Side-chain recognition between a nanobody and a YCII-related protein

The target was a YCII-related domain-containing protein from Deminuibacter soli.

Target sequence: MGQFGCNLQVKSAIMFLLELTYKVSQAEVDERMPAHAAYLNASHDRGEVIFAGYKSPRTGGLIVANFNDKTAVECFVHKDPFYLGHVADYRIVEFSPQLGKELFGAAVQA

Starting nanobody, numbered sequentially along the chain: EVQLVESGGGLVQAGGSLRLSCVASGILSRYNLLAWYRQPPGNERDWVATIFIGEITDADSVKGRFTVSRDNAKNTLYLQMNSLEPEDTATYYCWDMKRGIWGQGTLVTVSS

Predicted structure:
Amino acid sequence: MGQFGCNLQVKSAIMFLLELTYKVSQAEVDERMPAHAAYLNASHDRGEVIFAGYKSPRTGGLIVANFNDKTAVECFVHKDPFYLGHVADYRIVEFSPQLGKELFGAAVQA
Amino acid sequence: EVQLVESGGGLVQAGGSLRLSCVASGILSRYNLLAWYRQPPGNERDWVATIFIGEITDADSVKGRFTVSRDNAKNTLYLQMNSLEPEDTATYYCWDMKRGIWGQGTLVTVSS
């Protein structure tokens, strides 16, 4: 237990898939990307964002996150520079991992 | 741990060309989003160009004049700058989104 990641007390059987869809030109997205990236990295360092990546083609992104409930993930979304700046829309999908749960480590062991 | 090191900056006259390099100490994948930014003296850092899986976007101010490319075998990102103007004077930074890291920058000075 103690050998994985940061504070694992936020772990639950529920996880969230967050889909971002860009609402602005690719140039405007790329201008603002560092602020968004910093926000995601800080969340990753807290053990909230587990992994994230870009859709192909790069019309948006996907984030898999460990938050306790929908209120917590909505708070996360509403503070993202991409949300605040109207750069992207978020779609939030709650799910319960089944196959491959051990790959998320402490995030799903609770 | 990965570091990014820019090089190739210098003094050039307007209309000239420079090629900047950004060498990573770790592996660069074509799936990494990589970008060039620049900071003109006394101003904030501005986006220049981005490359992701061979797809390139660039700022209107440099379109047609600057070309970004990468050589994954050498872990290097390039910025070819042509038709340089005094307004292109800035410290140029490369950026790796995956790791959230910046290089230390290379100064480009374009004189008239």

The structures and all effects on binding described here came from computational prediction and are presumably reasonable estimates, but none was measured.

The first mutant changed threonine 50 to isoleucine in the nanobody's CDR2. The threonine had rested against the target's helical Asp30 and hydrogen-bonded to it. The result was a large predicted loss, and the starting sequence remained the working design. The mutant could not be placed reliably on the target. Isoleucine branches like threonine but is larger and has no hydroxyl, so it probably left the carboxylate facing a hydrocarbon in place of a bonding partner.

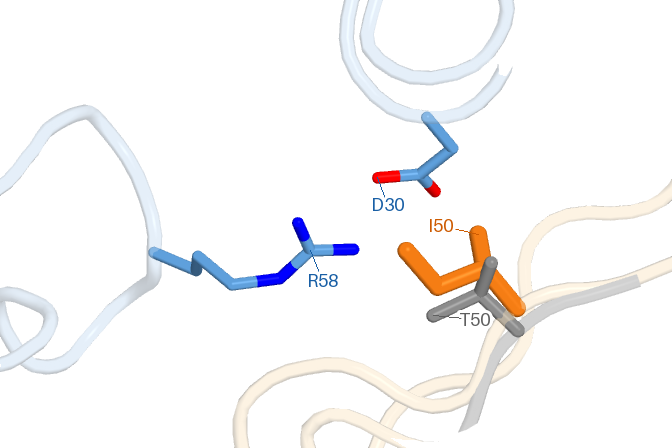
Threonine 50 to isoleucine, overlaid on the earlier pose near Asp30 and Arg58, with the old side chain gray, the new one orange and target residues blue. Dashes in these pictures mark polar contacts in a single prediction; the discussion ignores those that don't recur across predictions.

Also in CDR2, phenylalanine 52 was changed to tryptophan. Its ring had lain against the target's Tyr54, on a strand, and Arg58, in a loop. This mutant was far inferior by the score and was dropped. No convincing complex emerged, perhaps because the indole was too bulky for the space.

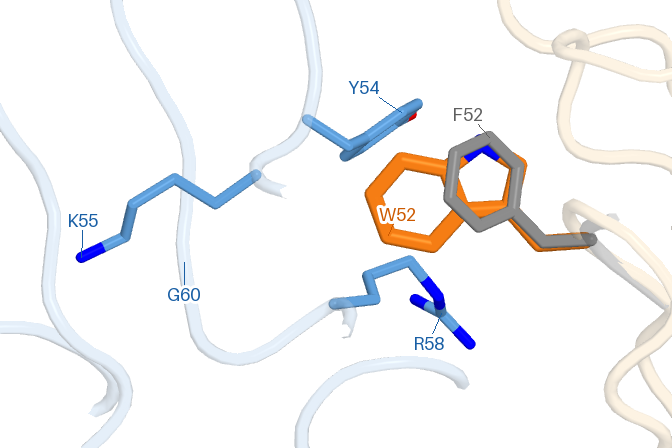
Phenylalanine 52 to tryptophan, overlaid on the earlier pose near target Tyr54 and Arg58.

The next mutant combined leucine 33 to valine in CDR1 with threonine 50 to asparagine and threonine 57 to proline in CDR2. The leucine had touched target Tyr54 and Arg58, both threonines had bonded to target Asp30, and Thr57 had also met target Gln26. Predicted affinity decreased sharply, and the set was discarded. The binding orientation became uncertain. Disturbed bonding to Asp30 was a plausible cause, although the mutations could not be judged separately.

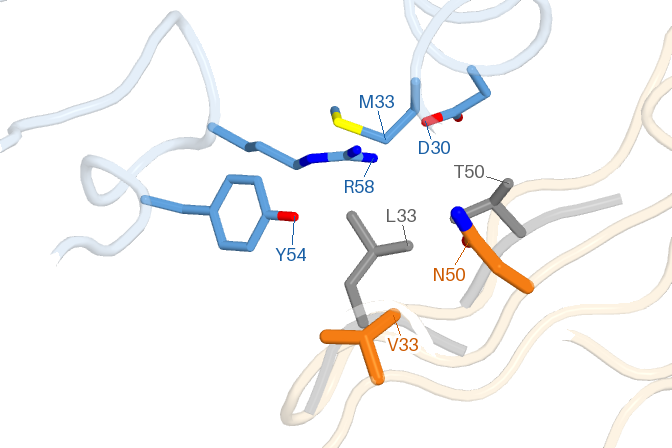
Threonine 50 to asparagine and leucine 33 to valine, with target Asp30, Met33, Tyr54 and Arg58.

In CDR3, glycine 100, which only grazed the target's Asn41, was changed to alanine. This brought a predicted gain, and the mutant became the working design. Alanine sat against Ala37 and Asn41 of the target. Its methyl group probably filled a small gap on the helical surface, and it may also have made the loop less flexible.

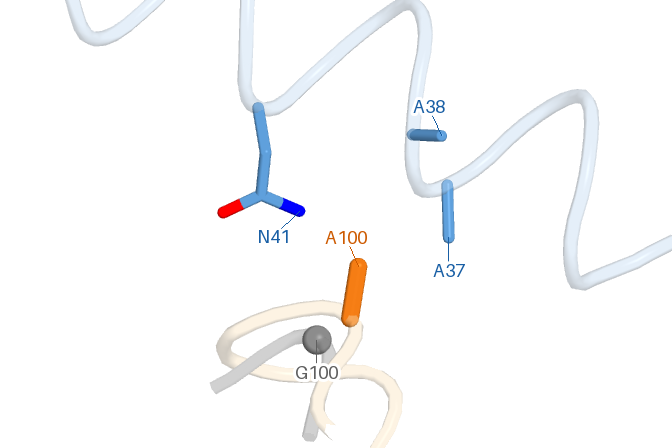
Glycine 100 to alanine, with target Ala37, Ala38 and Asn41.

Methionine 97 to aspartate and lysine 98 to arginine were then made together in CDR3. The methionine had leaned on target Ala37 and Tyr54, while the lysine scarcely reached target Asn41. The pair was superior by the score and was carried forward. Asp97 stayed against Tyr54 and hydrogen-bonded to it, and Arg98 formed a backbone hydrogen bond with Asn41. A carboxylate is a good acceptor for a tyrosine hydroxyl, and the new polar contacts may have outweighed the disappearance of the bond from binder Thr50 to target Asp30.

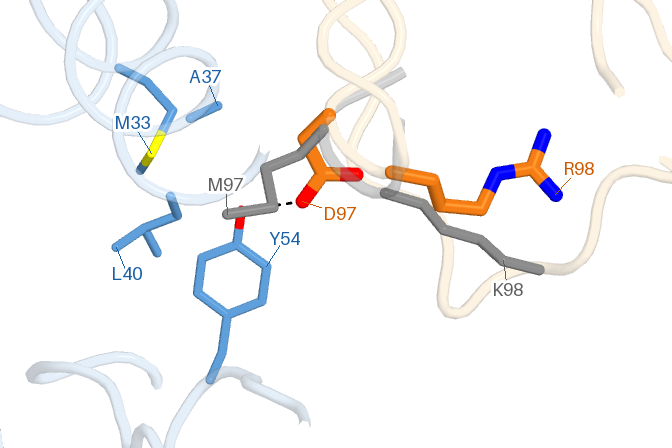
Methionine 97 to aspartate and lysine 98 to arginine, with target Met33, Ala37 and Tyr54.

Another mutant paired leucine 33 to tryptophan with tryptophan 95 to asparagine. Leu33 had adjoined target Tyr54 and Arg58, and Trp95, in CDR3, had covered target Met33, Pro34 and Ala37. A large predicted loss ruled the pair out. The new tryptophan touched Met33, Tyr54 and Arg58 and bonded to Asp30, but Asn95 made no lasting contact. Binder Thr57 also parted from Gln26, and binder Ala100 from Ala37. Uncovering the nonpolar patch probably cost more than the new contacts returned, though neither mutation was tested alone.

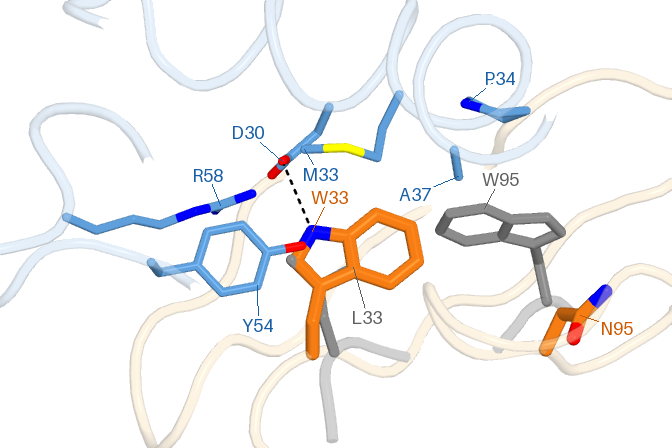
Leucine 33 to tryptophan and tryptophan 95 to asparagine, with target Asp30, Met33, Pro34, Ala37, Tyr54 and Arg58.

Leucine 28 to isoleucine in CDR1 was combined with phenylalanine 52 to leucine and glutamate 55 to aspartate in CDR2. Only the phenylalanine had steadily touched the target, at Tyr54 and Arg58. Predicted affinity increased, and all three mutations entered the working design. Leu52 kept only Tyr54, and Ile28 and Asp55 stayed clear of the target. Elsewhere, binder Thr50 regained its bond to Asp30, and framework Trp47 formed a backbone hydrogen bond with target Glu31, although framework Asp46 came near that like-charged residue. The nanobody may have settled slightly differently against the helix, but no single mutation could be credited.

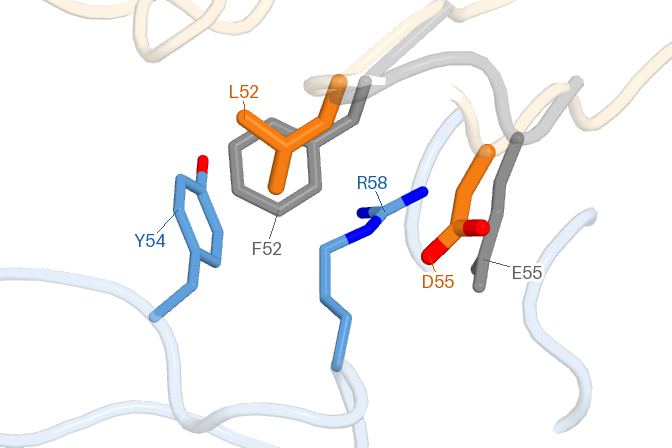
Phenylalanine 52 to leucine and glutamate 55 to aspartate, with target Tyr54 and Arg58.

Leucine 33, still in contact with target Tyr54 and Arg58, was next changed to histidine on its own. The mutant proved far inferior by the score and was rejected. Histidine reached only Tyr54, and the bond between binder Thr50 and target Asp30 vanished. A flat, polar ring apparently fitted less well than leucine against the tyrosine and the arginine.

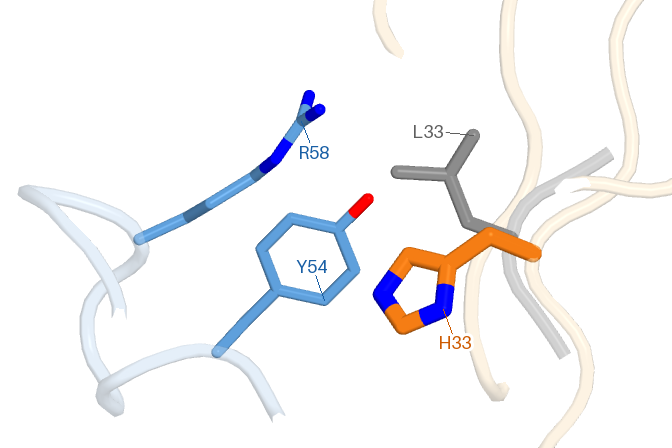
Leucine 33 to histidine, with target Tyr54 and Arg58.

A further mutant carried leucine 33 to alanine, leucine 52 to phenylalanine and, in CDR3, arginine 99 to lysine. Both leucines had met target Tyr54, Leu33 had also met Arg58, and Arg99 had brushed target Asn41. Predicted affinity decreased steeply, so the working design stood. Ala33 retained only Tyr54, Phe52 reached Tyr54 and Arg58, and Lys99 remained peripheral. Binder Thr50 and Trp47 lost their bonds to Asp30 and Glu31, and binder Asp46 withdrew from Glu31. This suggested a shift along the helical contact that renewed packing at position 52 could not offset.

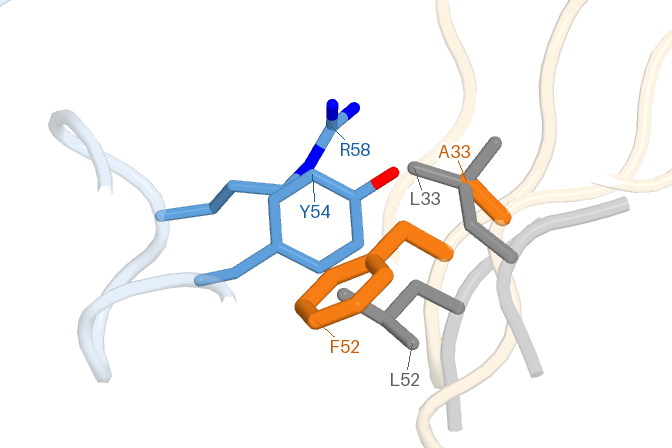
Leucine 33 to alanine and leucine 52 to phenylalanine, with target Tyr54 and Arg58.

The same positions, starting from the same contacts, then received leucine 33 to threonine, leucine 52 to valine and arginine 99 to proline. The predicted loss was again large, and nothing was kept. Thr33 touched and hydrogen-bonded to target Tyr54, Val52 met Tyr54 and Arg58, and Pro99 hardly reached Asn41. Binder Asp97 gained a backbone bond with Asn41, and binder Ala100 reached Ala38. However, the Thr50 and Trp47 bonds disappeared, along with the approach of Asp46 to Glu31. The added contacts seemed to be poor substitutes for the original seating.

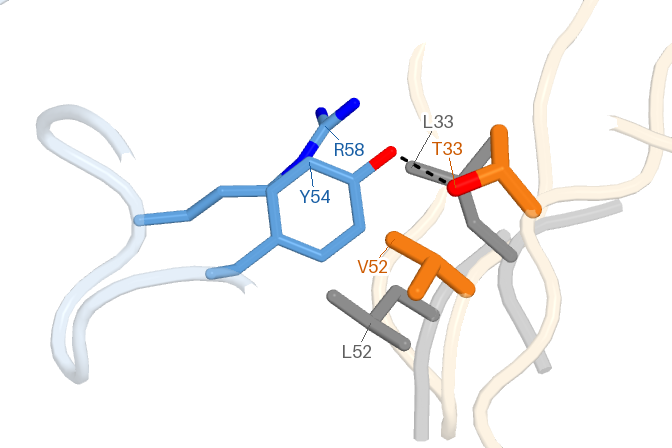
Leucine 33 to threonine and leucine 52 to valine, with target Tyr54 and Arg58.

Isoleucine 28 to aspartate, threonine 57 to serine and arginine 99 to phenylalanine followed. Ile28 had been out of contact, Thr57 had touched target Gln26 and bonded to Asp30, and Arg99 had skimmed target Asn41. Predicted affinity was essentially unchanged, and the working design was retained. Serine gave up Gln26 but held Asp30, while Asp28 and Phe99 stayed as remote as their predecessors. Unless opposing effects cancelled, the hydroxyl at position 57 mattered more than the methyl.

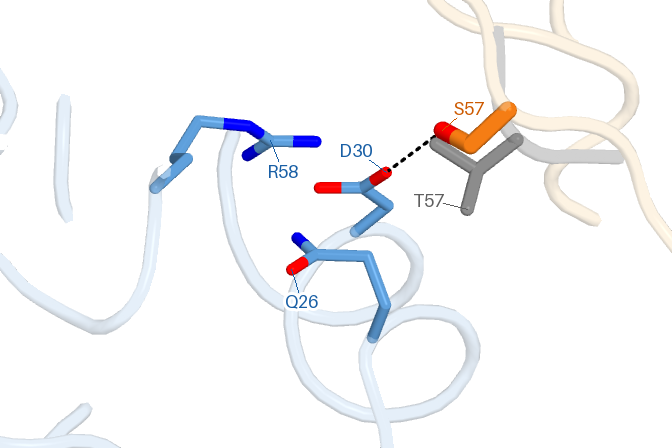
Threonine 57 to serine, with target Gln26, Asp30 and Arg58.

Leucine 33 to glycine removed a side chain that had lain against target Tyr54 and Arg58, and it was paired with arginine 99 to glutamine at the fringe of target Asn41. The mutant was inferior by the score and was set aside. Gly33 had no stable contact, and Gln99 remained marginal. The Thr50 and Trp47 bonds were lost, and binder Asp46 left Glu31. Meanwhile, framework Tyr37 bonded to the backbone of Glu31, binder Leu52 reached Arg58, and binder Thr57 met target Ala27. This rearrangement may have partly compensated for the missing leucine.

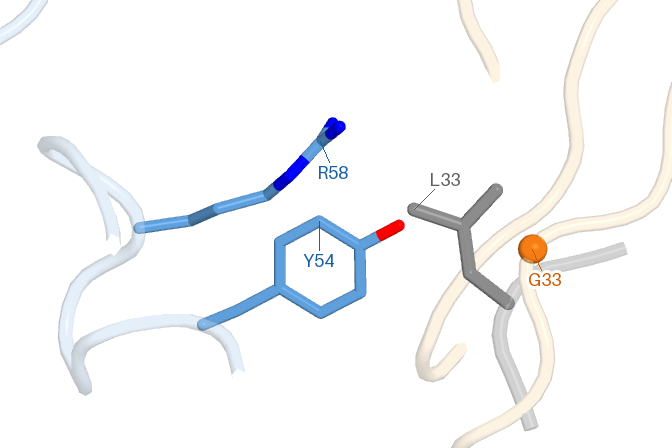
Leucine 33 to glycine, with target Tyr54 and Arg58.

Leucine 52, which rested on target Tyr54, was changed to isoleucine. Predicted affinity decreased, and leucine stayed. The isomer still touched Tyr54, but binder Trp47 lost its bond with target Glu31, and binder Asp46 moved away from that residue. Branching closer to the backbone may have nudged the nanobody out of its earlier position.

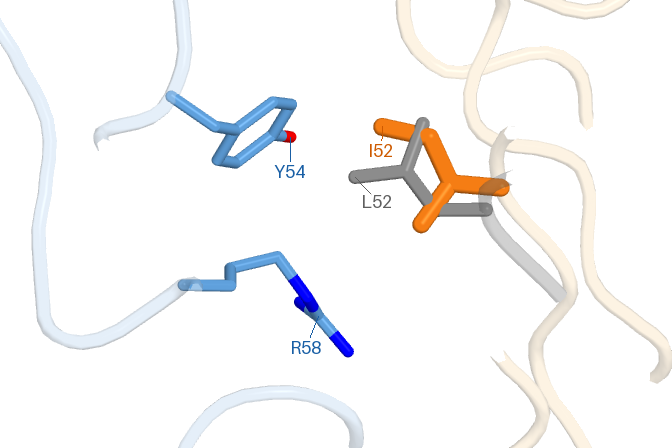
Leucine 52 to isoleucine, with target Tyr54 and Arg58.

Alanine 100 to glycine took away the methyl that had sat against target Ala37 and Asn41. The reversion gave a predicted loss and was not adopted. Glycine once more only grazed Asn41, which supported the idea that the methyl supplied useful packing.

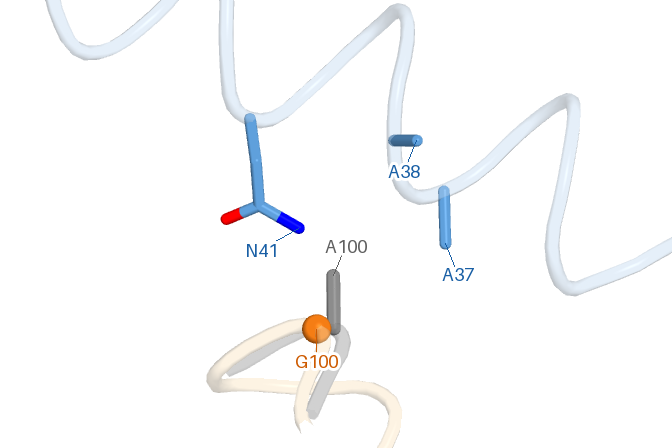
Alanine 100 to glycine, with target Ala37, Ala38 and Asn41.

Leucine 33 to phenylalanine and threonine 57 to isoleucine were then combined with alanine 100 to glycine. On the target, the old residues had contacted Tyr54 and Arg58, Gln26 and Asp30, and Ala37 and Asn41, respectively. This mutant was far inferior by the score and was abandoned. Its placement on the target was unreliable. Glycine was already unfavorable alone, and removal of the hydroxyl at 57 or added bulk at 33 may have compounded the effect.

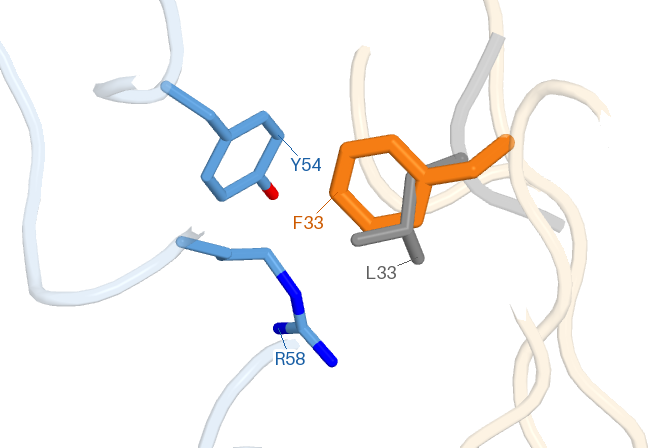
Leucine 33 to phenylalanine, overlaid on the earlier pose near target Tyr54 and Arg58.

Another set comprised leucine 33 to serine, aspartate 97 to leucine and arginine 99 to tryptophan. Leu33 and Asp97 had both engaged target Tyr54, the aspartate through a hydrogen bond, while Arg99 had lain at the edge of target Asn41. A large predicted loss left the working design in place. No dependable complex was obtained, possibly because Tyr54 lost a nonpolar neighbor and a bonding partner at once.

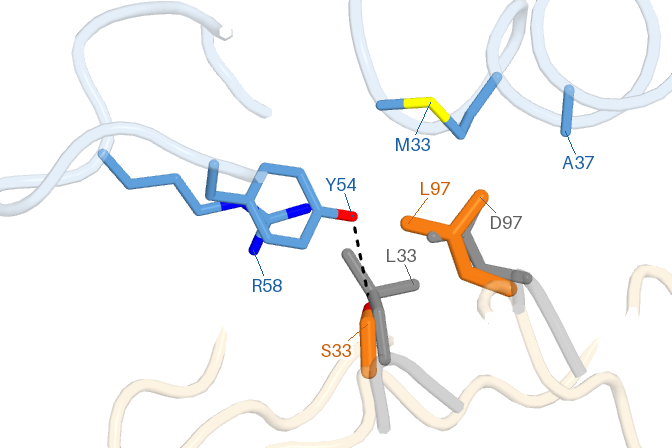
Aspartate 97 to leucine and leucine 33 to serine, with target Met33, Ala37, Tyr54 and Arg58.

Arginine 99, with its glancing contact to target Asn41, was changed to glutamine alone. Predicted affinity decreased, so arginine was kept. Glutamine was equally peripheral, yet the bond from binder Trp47 to target Glu31 disappeared and binder Asp46 drew back. The local contacts did not explain this. The result did mean that the earlier loss with Gly33 could not be assigned to the glycine alone.

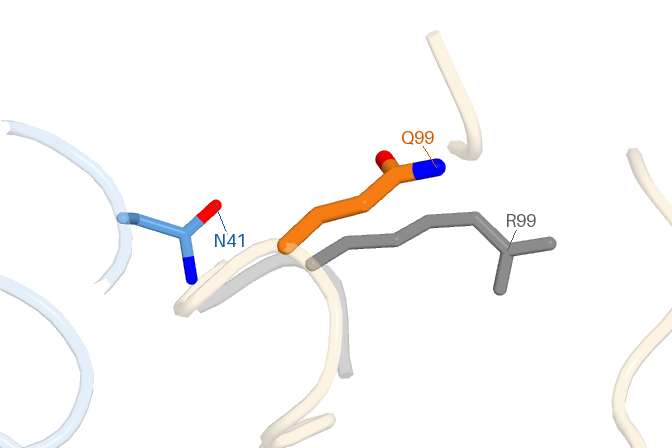
Arginine 99 to glutamine, with target Asn41.

Within CDR3, aspartate 97 to serine, arginine 99 to tyrosine and alanine 100 to isoleucine were made together. Asp97 had bonded to target Tyr54, Arg99 had brushed Asn41, and Ala100 had met Ala37 and Asn41. The predicted loss was large, and the mutant was discarded. Ser97 touched Tyr54 without bonding, Tyr99 had no persistent contact, and Ile100 touched the same residues as alanine. The missing hydrogen bond or crowding at position 100 could have been responsible.

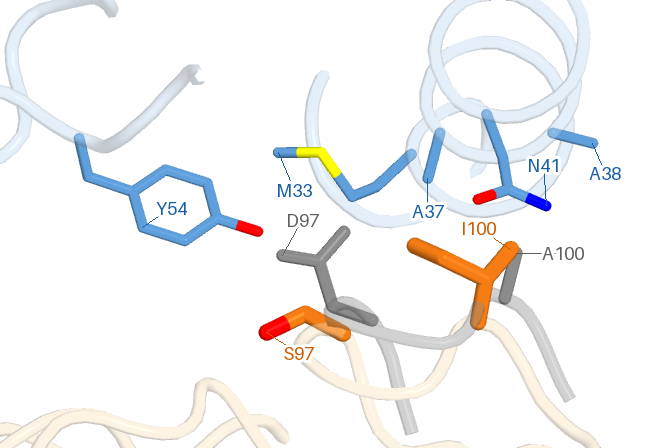
Alanine 100 to isoleucine and aspartate 97 to serine, with target Ala37, Asn41 and Tyr54.

Leucine 34 to methionine in CDR1 was combined with glycine 54 to aspartate and threonine 57 to serine in CDR2. Only the threonine had steadily contacted the target, at Gln26 and Asp30. The mutant was superior by the score and became the working design. Ser57 kept the hydrogen bond to Asp30, while binder Met34 and Asp54 stayed off the target. Since serine had also appeared in a neutral mutant, the other mutations may have helped indirectly, but the contacts offered no explanation.

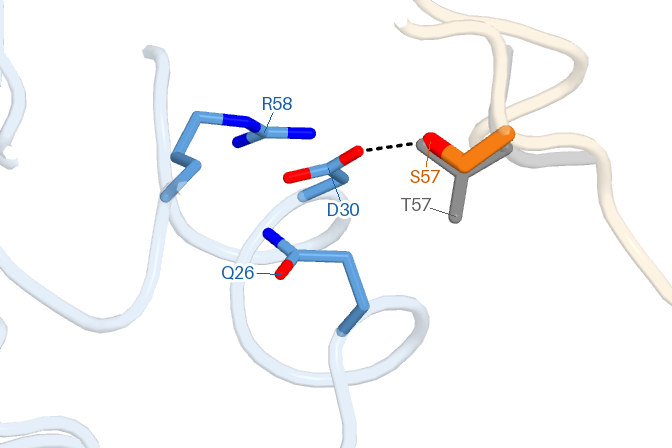
Threonine 57 to serine, with target Gln26, Asp30 and Arg58.

This design was the best overall, far superior to the start by the score, and its interface was modelled with confidence. It carried Ile28, Met34, Leu52, Asp54, Asp55, Ser57, Asp97, Arg98 and Ala100.

Final sequence: EVQLVESGGGLVQAGGSLRLSCVASGIISRYNLMAWYRQPPGNERDWVATILIDDISDADSVKGRFTVSRDNAKNTLYLQMNSLEPEDTATYYCWDDRRAIWGQGTLVTVSS

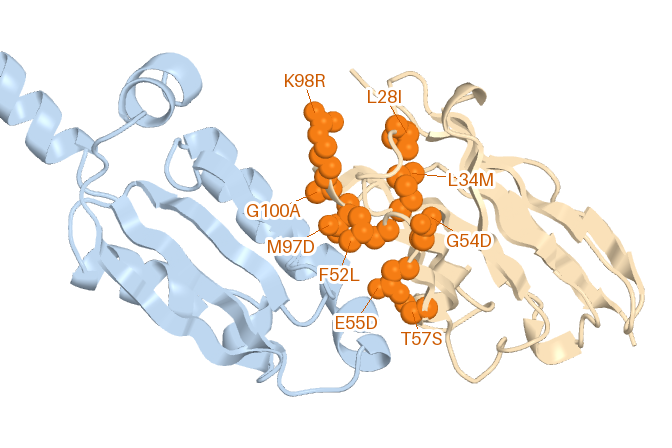
The final complex, with the target pale blue, the nanobody pale orange and the side chains that differ from the start as orange spheres.

The predictions favored small hydroxyl-bearing residues facing target Asp30, namely threonine at binder position 50 and serine or threonine at 57. At target Tyr54 they favored leucines at 33 and 52 and a hydrogen-bonding aspartate at 97, with Leu33 also reaching target Met33 and Arg58. Binder Trp95 covered the nonpolar Pro34 and Ala37, while alanine at 100 and a backbone bond from Arg98 engaged Asn41. Framework Tyr37, Trp47 and Trp102, never varied, supplied aromatic packing along the target's helical surface from Ala27 to Pro34.

The predictions disfavored isoleucine at 50, tryptophan or isoleucine at 52, histidine at 33, glutamine at 99 and glycine at 100, each tested alone. Every mutant that replaced Leu33, Trp95 or Asp97 also scored lower, though most carried other mutations. On the whole, the modelled target preferred closely fitting side chains and intact hydrogen bonds to added bulk.